Engineer: A tryptophan on one of the target's helices marks this site, next to a sheet carrying both hydrophobic and charged side chains. The target is a CobW C-terminal domain-containing protein from Agrococcus sp. SGAir0287, and the binder is a 64-residue miniprotein.

Target: MILAVHDHPGWTCVLNGDHDPHMTDRRVSAMRFEHVRPLHPARLLAALHALGSGRHGVLVRSAGFVGLATRPGRVGWWDQAAGSFAMHPLDADPDDPPALGQDLALIGVDLDHDAIAATLAATALPDIELAAGPEAWSRYADPLPAWAPDSAG

Starting binder: HIIKQKLTKKERKFLAKLLKSDFSKDKTVILEFDDEKDDLIVIIIDNKTGEETTFIFENGDEDN

Co-folded model of the target and the binder:
């Protein structure tokens, strides 16, 4: 059980306002990405490649919660640092269920917040895919690494 | 793997502040300030694989 990961993501203070939104030419910034719809895993892999290219700035650290359309019922913990990306499932906690979608904090240098947000948002299911429903989603290509079974499960 | 960037002193302090709030148990983040060179060194280690990335944020403000 990984309650510590759910209890206090490492940038709660970033999300709560130690970032000055009126900072003009600050090269260091933090941003939050939120989205309610599941992500398409093949598009997410492409987006990770794009974010890792440095095209939108240098991502030093990012982490948070995501939901993959092909992996329903499991919240994914996103854990990226520099060129290292990992995602692993979190156990469902009936007393404290995961957030309603994606919630990522990103920290880096020369980040283009709008471009990063657009890149990530493009991985989410558009209306037509959302309407197709979970049985259709289960058949989408999922090139991300398979999750190991839970030892308690 | 080593990544170098030039940042002002204010930017290096702010980055360090943001990274000190990192609470993930899957990564180890080590922050070192080199007072002689005025560098911020950030070492990030994946606790499961041992993979390590080092950022060196050098003094980018020659007029301080």
């Amino acid at each position: 059980m990984i309650l510590a990961v759910h209890d206090h993501p490492g940038w709660t203070c970033v999300l709560n306002g130690d970032h000055d939104p009126h900072m003009t030419d600050r090269r260091v910034s933090a941003m939050r990405f939120e989205h309610v719809r599941p992500l398409h895993p093949a598009r997410l892999l492409a987006a990770l490649h794009a974010l890792g290219s440095g095209r939108h700035g240098v991502l030093v650290r990012s982490a948070g919660f995501v939901g993959l359309a092909t992996r329903p019922g499991r919240v994914g913990w996103w854990d990226q640092a520099a060129g290292s990306f990992a995602m692993h499932p979190l156990d469902a906690d009936p007393d404290d269920p995961p957030a309603l979608g994606q919630d990522l904090a990103l920290i880096g240098v020369d980040l283009d917040h709008d471009a990063i947000a657009a890149t990530l948002a493009a991985t989410a299911l558009p209306d037509i895919e959302l309407a197709a429903g979970p049985e259709a989603w289960s058949r989408y290509a999922d090139p991300l690494p398979a999750w190991a079974p839970d030892s308690a499960g | 793997h080593i990544i170098k960037q030039k940042l002002t002193k204010k930017e290096r302090k702010f980055l360090a502040k943001l990274l000190k709030s990192d609470f993930s148990k899957d990564k180890t983040v080590i922050l070192e300030f080199d007072d002689e060179k005025d560098d911020l060194i950030v070492i990030i280690i994946d606790n499961k694989t041992g993979e390590e990335t080092t950022f060196i944020f050098e003094n980018g403000d020659e007029d301080n």

Analyst: All structures and binding effects here are computed, and none has been checked by experiment. Each variant is compared with the template, the best design up to that point.

Engineer: Binder Leu7, on the first strand, rests against target Arg27, Val28 and Val109, and helix residue Leu15 meets that same Val28. Do L7Y and L15I favour binding?

Analyst: They strongly disfavour it in the prediction, and no reliable pose emerges. The leucine shapes may matter here, but either change could be responsible.

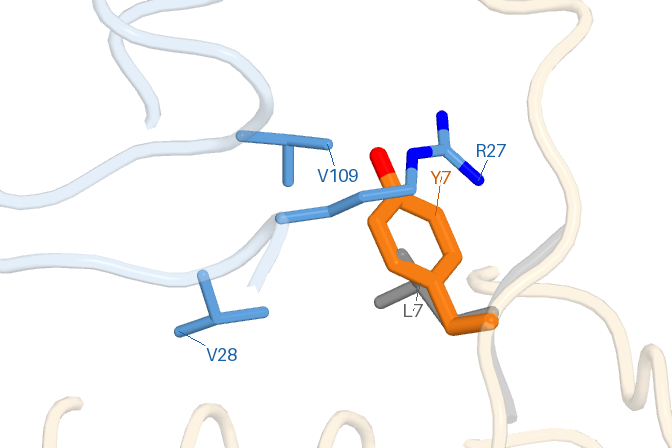
L7Y overlaid on the template's pose near target Arg27, Val28 and Val109, with the old side chain gray, the new one orange and target residues blue. Throughout, dashed lines are the polar contacts of just the one model drawn; the text follows the consensus of the predictions, so the two can differ.

Engineer: The binder's helical Lys10 touches target Met23, and its fourth-strand Phe55 covers target Val60 and Ala82. K10L with F55I: good idea or bad?

Analyst: Bad idea; predicted binding drops sharply, with no dependable placement. Losing the ring may leave a hydrophobic gap, though K10L could contribute.

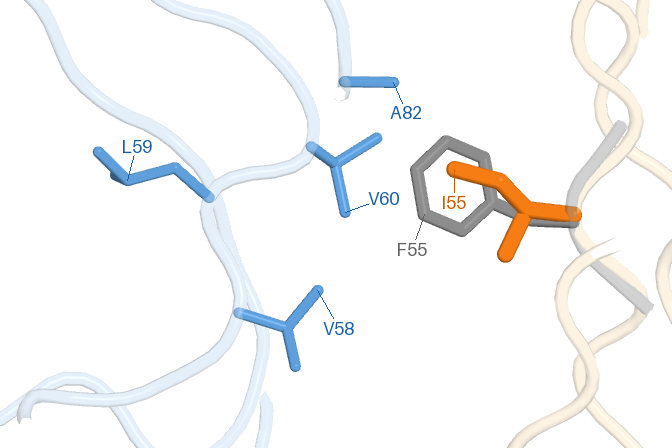
F55I overlaid on the template's pose near target Val58, Val60 and Ala82.

Engineer: Gln5, on the binder's first strand, hydrogen-bonds to target Arg27. How does Q5M change binding?

Analyst: It boosts predicted binding and becomes the template. Met5 lies against target Val58 and Val109, and binder Phe55 also reaches Val58. Covering those valines with a flexible, nonpolar chain probably outweighs the lost hydrogen bond.

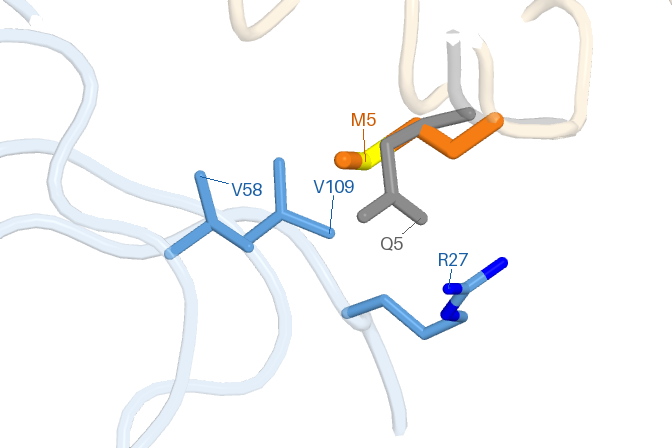
Q5M with target Arg27, Val58 and Val109.

Engineer: What about L15F alone, where the binder's leucine meets target Val28?

Analyst: It heavily disfavours modelled binding. Phe15 reaches further, to target Val60, Ile107, Gly108 and Val109, but binder Leu7 loses Val109 and binder Leu19 loses Val60. The ring seems to crowd its neighbours, so more contact need not mean a better fit.

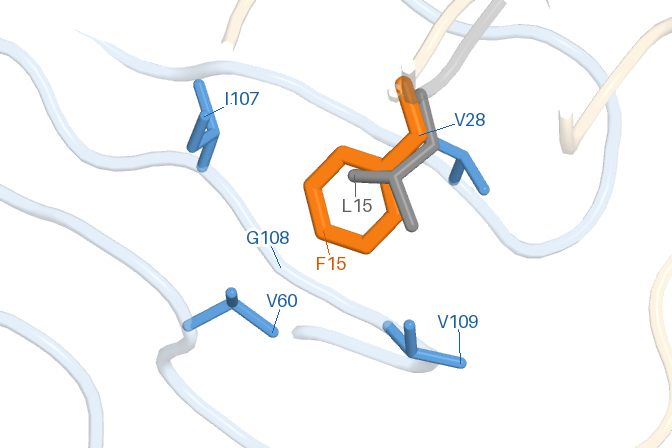
L15F with target Val28, Val60, Ile107 and Val109.

Engineer: Binder Leu7 sits on target Arg27, Val28 and Val109, and third-strand Ile44 on target Ala81. Is L7W with I44T a good idea?

Analyst: No, expected affinity falls steeply and the pose is uncertain. Tryptophan may fit poorly, or threonine may offer too little hydrophobic surface.

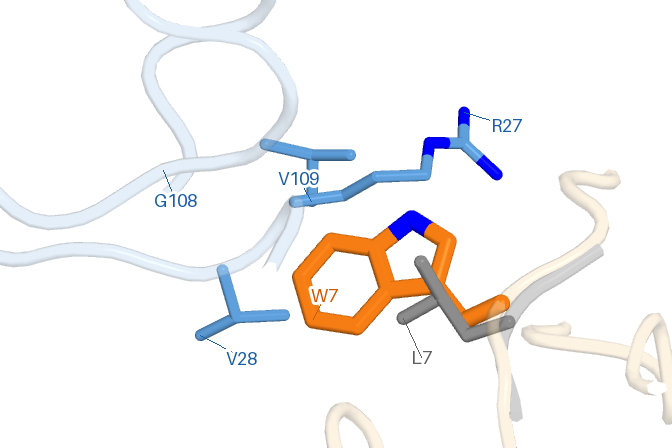
L7W overlaid on the template's pose near target Arg27, Val28 and Val109.

Engineer: On the binder's helix, Glu11 touches target Arg27 and Val28, bonding to the arginine's backbone. Phe14 contacts target Met23, Arg26 and Val28. What do E11K and F14Y do?

Analyst: They erode predicted binding. Lys11 gains a salt bridge to target Asp25 but lacks the backbone bond, and Tyr14 keeps only Val28. The new charge pair apparently cannot cover those losses.

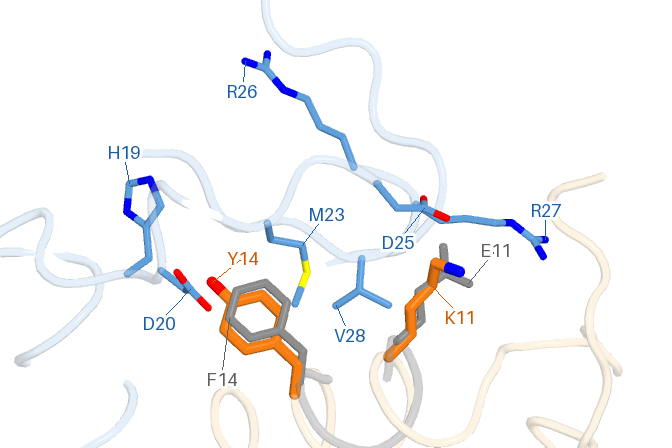
E11K and F14Y with target Met23, Asp25, Arg26, Arg27 and Val28.

Engineer: Thr53, on the binder's fourth strand, touches target Ala82. Does T53M favour or disfavour binding?

Analyst: Neither, in the model, so threonine stays. Met53 only grazes target Ala82 and Gly83, suggesting there is little for a longer chain to fill.

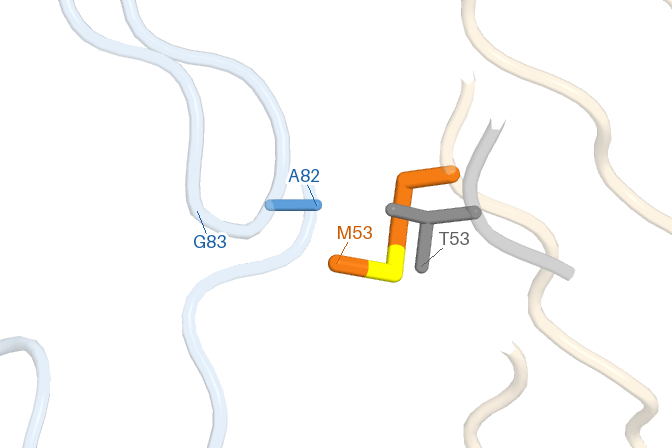
T53M with target Ala82 and Gly83.

Engineer: The binder's helical Ser21 touches target Gly10 and bonds to its backbone. Second-strand Lys27 contacts target Ala81 and hydrogen-bonds to Ser84. Is S21A with K27Y a good idea?

Analyst: Good idea; predicted affinity rises, and both enter the template. Ala21 holds Gly10 through its own backbone. Tyr27 lies along target Asp79, Gln80, Ala81 and Ser84, with hydrogen bonds to the backbone of Asp79, Ser84, Phe85 and Ala86. A flat ring with a polar tip plausibly suits this strand surface, though the pairing leaves the credit unresolved.

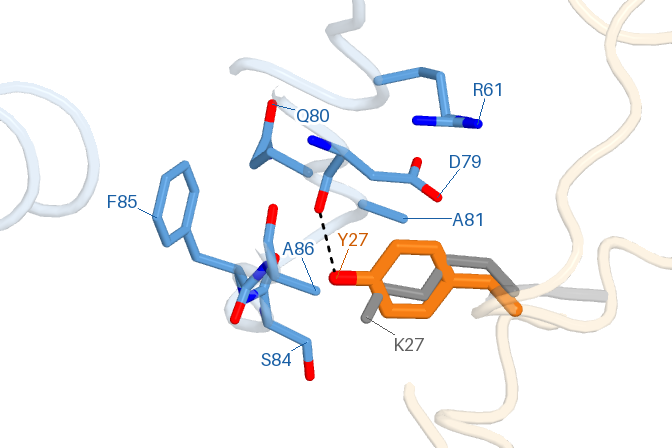
K27Y with target Asp79, Gln80, Ala81, Ser84, Phe85 and Ala86.

Engineer: How does Y27R alter binding, given the binder tyrosine's contacts from target Asp79 to Ala86?

Analyst: It erodes computed binding. Arg27 forms a salt bridge with target Asp79, but approaches the positive target Arg61 and gives up most of the backbone bonds. Charge looks a poor substitute for the ring's fit.

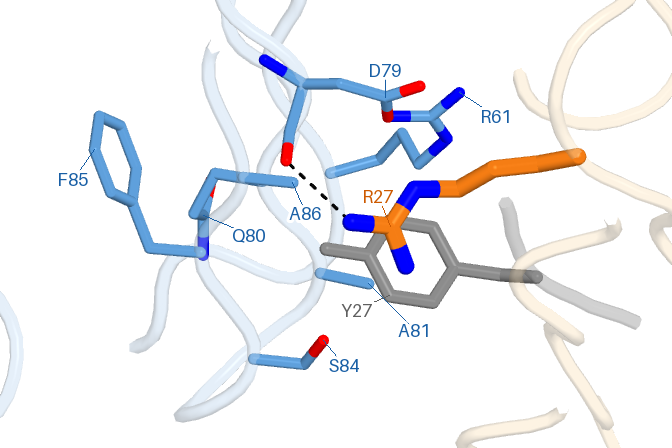
Y27R with target Arg61, Asp79, Ala81 and Ser84.

Engineer: Consider L7A with F14W. Binder Leu7 contacts target Arg27, Val28 and Val109, while binder Phe14 contacts target Met23 and Val28.

Analyst: The pair is predicted to disfavour binding severely, leaving no trustworthy pose. Alanine may leave a gap or tryptophan may crowd the surface; the effects cannot be separated.

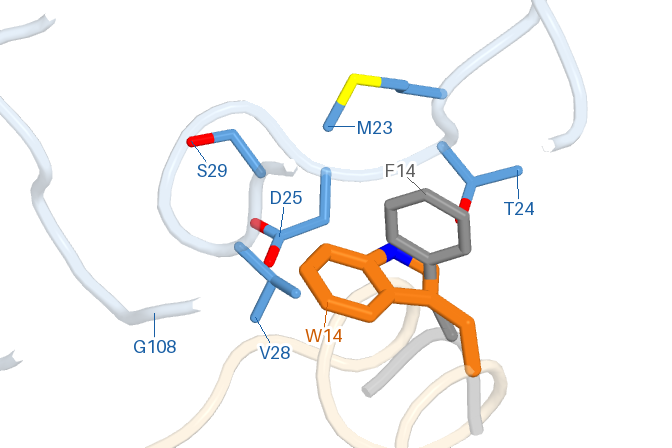
F14W overlaid on the template's pose near target Met23, Asp25 and Val28.

Engineer: Binder Tyr27 still spans the target strands around Ala81. Y27T: good idea or bad?

Analyst: Bad idea; modelled binding drops. Thr27 touches only Ala81, and binder Asp22 loses its salt bridge to target Arg61. Threonine keeps a hydroxyl but presumably lacks the reach and breadth, so tyrosine remains.

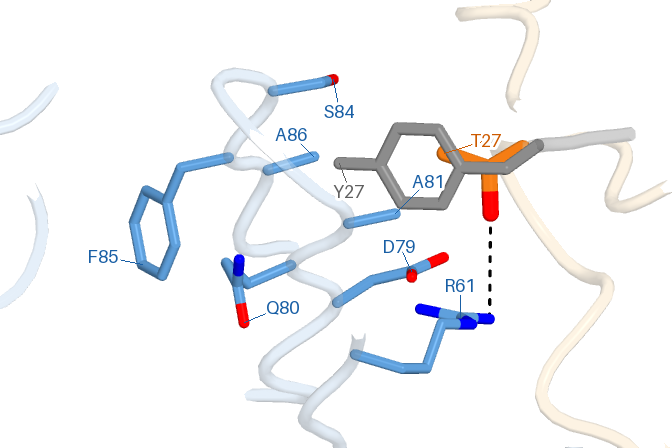
Y27T with target Arg61, Asp79, Ala81 and Ser84.

Engineer: Binder Met5 covers target Val58 and Val109, and binder Leu7 adjoins target Arg27, Val28 and Val109. What happens with M5Y and L7N?

Analyst: Predicted binding erodes drastically, with no convincing pose. A polar amide may be unwelcome among valines, and tyrosine is less pliable than methionine. Either could explain it.

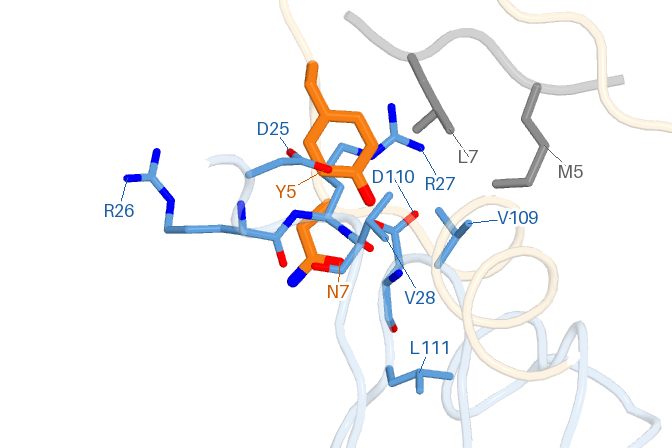
M5Y and L7N overlaid on the template's pose near target Arg27, Val28 and Val109.

Engineer: Binder loop residue Asp26 hydrogen-bonds to target His88, touches Ala86 and sits against the like-charged Asp79. Does D26Y favour binding?

Analyst: It disfavours it in the model. Tyr26 keeps the His88 bond and removes the charge, but binder Tyr27 loses its bond to target Ala86. The bulk may disturb that neighbour.

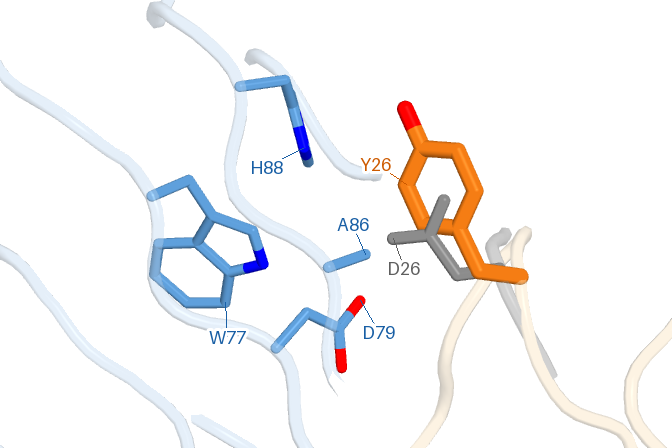
D26Y with target Asp79, Ala86 and His88.

Engineer: In the same binder loop, Asp22 makes a salt bridge with target Arg61, while Phe23 only brushes target His8, Pro9, Trp11 and Arg61. Is D22S with F23P a good idea?

Analyst: Yes, predicted affinity rises, and the template takes both. Ser22 and Pro23 each nestle against Trp11 and bond to Arg61 through their backbone. Pro23 also touches His8 and makes a backbone bond to Trp11. Compact residues probably let the loop sit closer, and proline may stiffen it, but neither change is isolated.

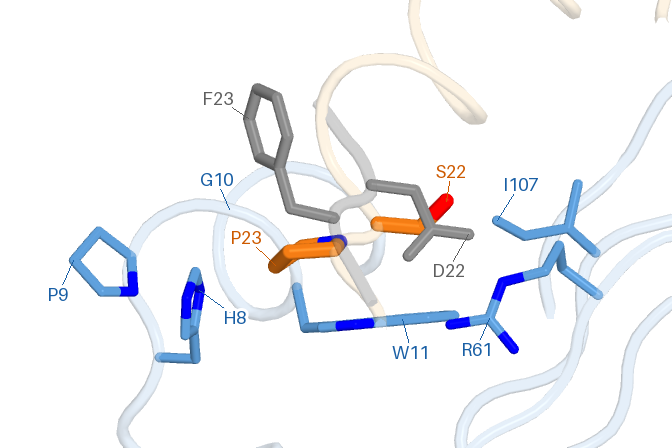
D22S and F23P with target His8, Trp11 and Arg61.

Engineer: On the binder's helix, Glu11 lies against target Arg27 and Val28, and Lys17 has no lasting target contact. How do E11D and K17W affect binding?

Analyst: They leave predicted binding about as it is, and neither is kept. Asp11 bonds to the Arg27 backbone and retains Val28, while Trp17 merely skims target Val14. The large ring seems to find little to cover.

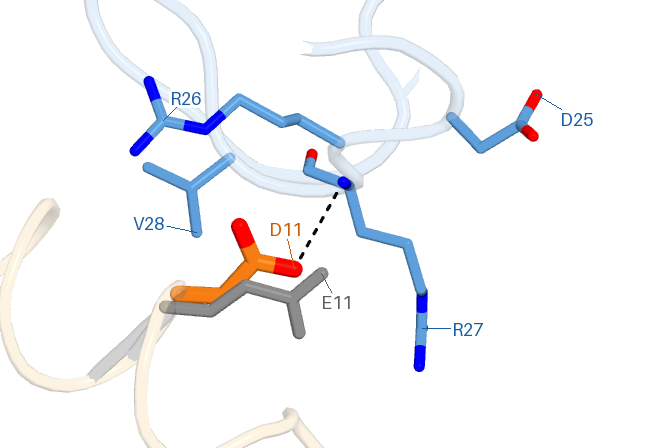
E11D with target Arg27 and Val28.

Engineer: Binder Leu15 rests on target Val28, and binder Phe55 on target Val58, Val60 and Ala82. Do L15H and F55L favour binding?

Analyst: They strongly disfavour it, by prediction, and the binder finds no clear placement. A polar ring and a smaller side chain could each weaken this hydrophobic patch.

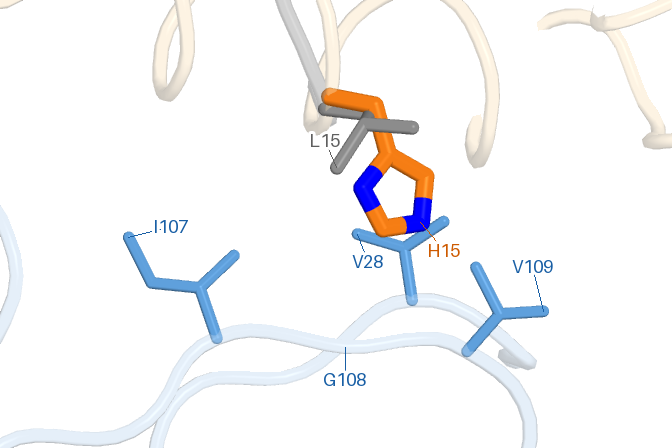
L15H overlaid on the template's pose near target Val28, Ile107 and Val109.

Engineer: Binder Ala21 touches target Gly10 and shares a backbone bond with Trp11. In the following loop, Ser24 hydrogen-bonds to target Asp79. A21N with S24Y: good or bad?

Analyst: Bad; expected binding drops. Asn21 preserves the alanine's contacts, but Tyr24 trades the Asp79 bond for contact with target Arg61, and binder Ser22 leaves Trp11. The added bulk may shift the loop, though neither change can be singled out.

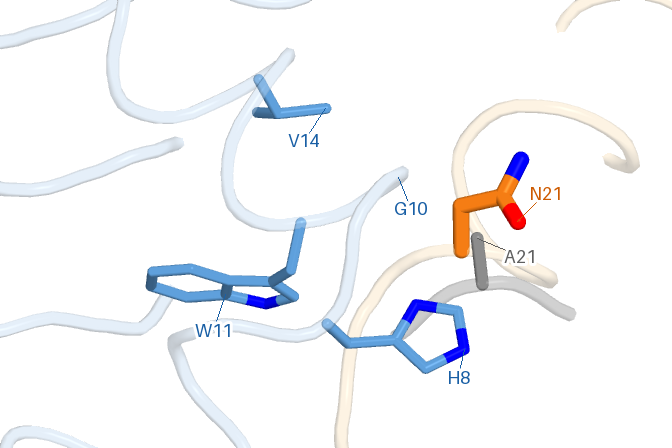
A21N with target Gly10, Trp11 and Val14.

Engineer: Binder Asp26 still bonds to target His88 beside the negative Asp79. What does D26N do?

Analyst: It leaves modelled binding essentially as is, so aspartate stays. Asn26 bonds to Asp79 but loses His88, and the gain and loss appear to cancel.

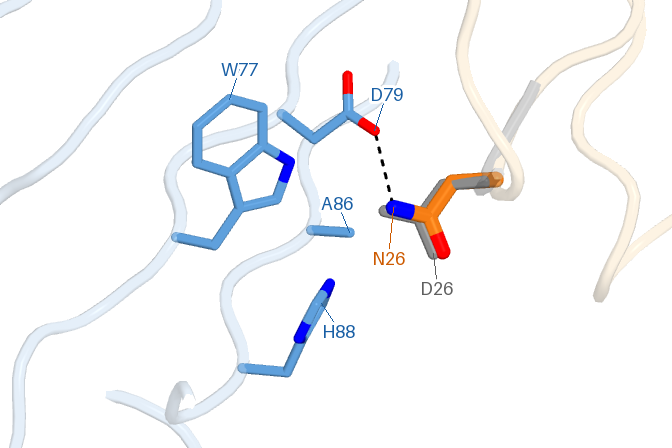
D26N with target Asp79 and His88.

Engineer: Which design comes out best overall?

Analyst: The one carrying Q5M, S21A, D22S, F23P and K27Y. It is predicted to bind far better than the start, with a confidently modelled interface.

Final binder: HIIKMKLTKKERKFLAKLLKASPSKDYTVILEFDDEKDDLIVIIIDNKTGEETTFIFENGDEDN

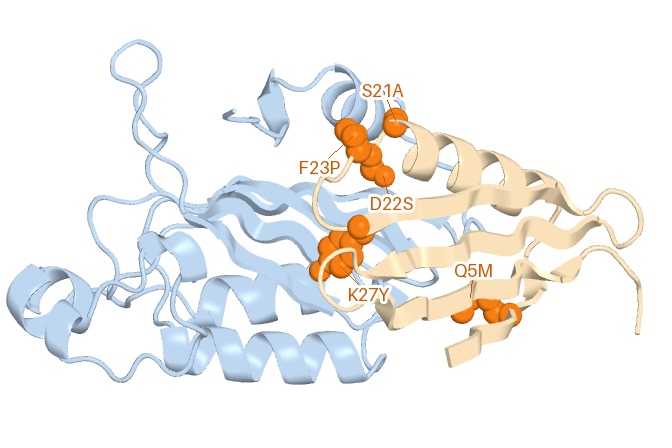
The final complex, with the target pale blue, the binder pale orange and the changed side chains as orange spheres.

Engineer: What does this target want from a binder?

Analyst: The predictions favour well-fitted hydrophobic cover over target Val28, Val58, Val60 and Val109, supplied by binder Met5, Leu7, Phe14, Leu15 and Phe55. Every variant altering binder position 7, 15 or 55 fares far worse, although only L15F appears alone.

They also favour tyrosine at binder position 27, lying along the target strands and bonding to their backbone. Near target Trp11 and Arg61, they prefer compact binder residues, Ala21, Ser22 and Pro23, whose backbone does the hydrogen bonding, followed by Ser24 reaching target Asp79.

They argue against extra bulk at binder position 15 or in the loop, and against trading close fit for a salt bridge. Larger side chains at peripheral binder positions 17 and 53 show no predicted benefit.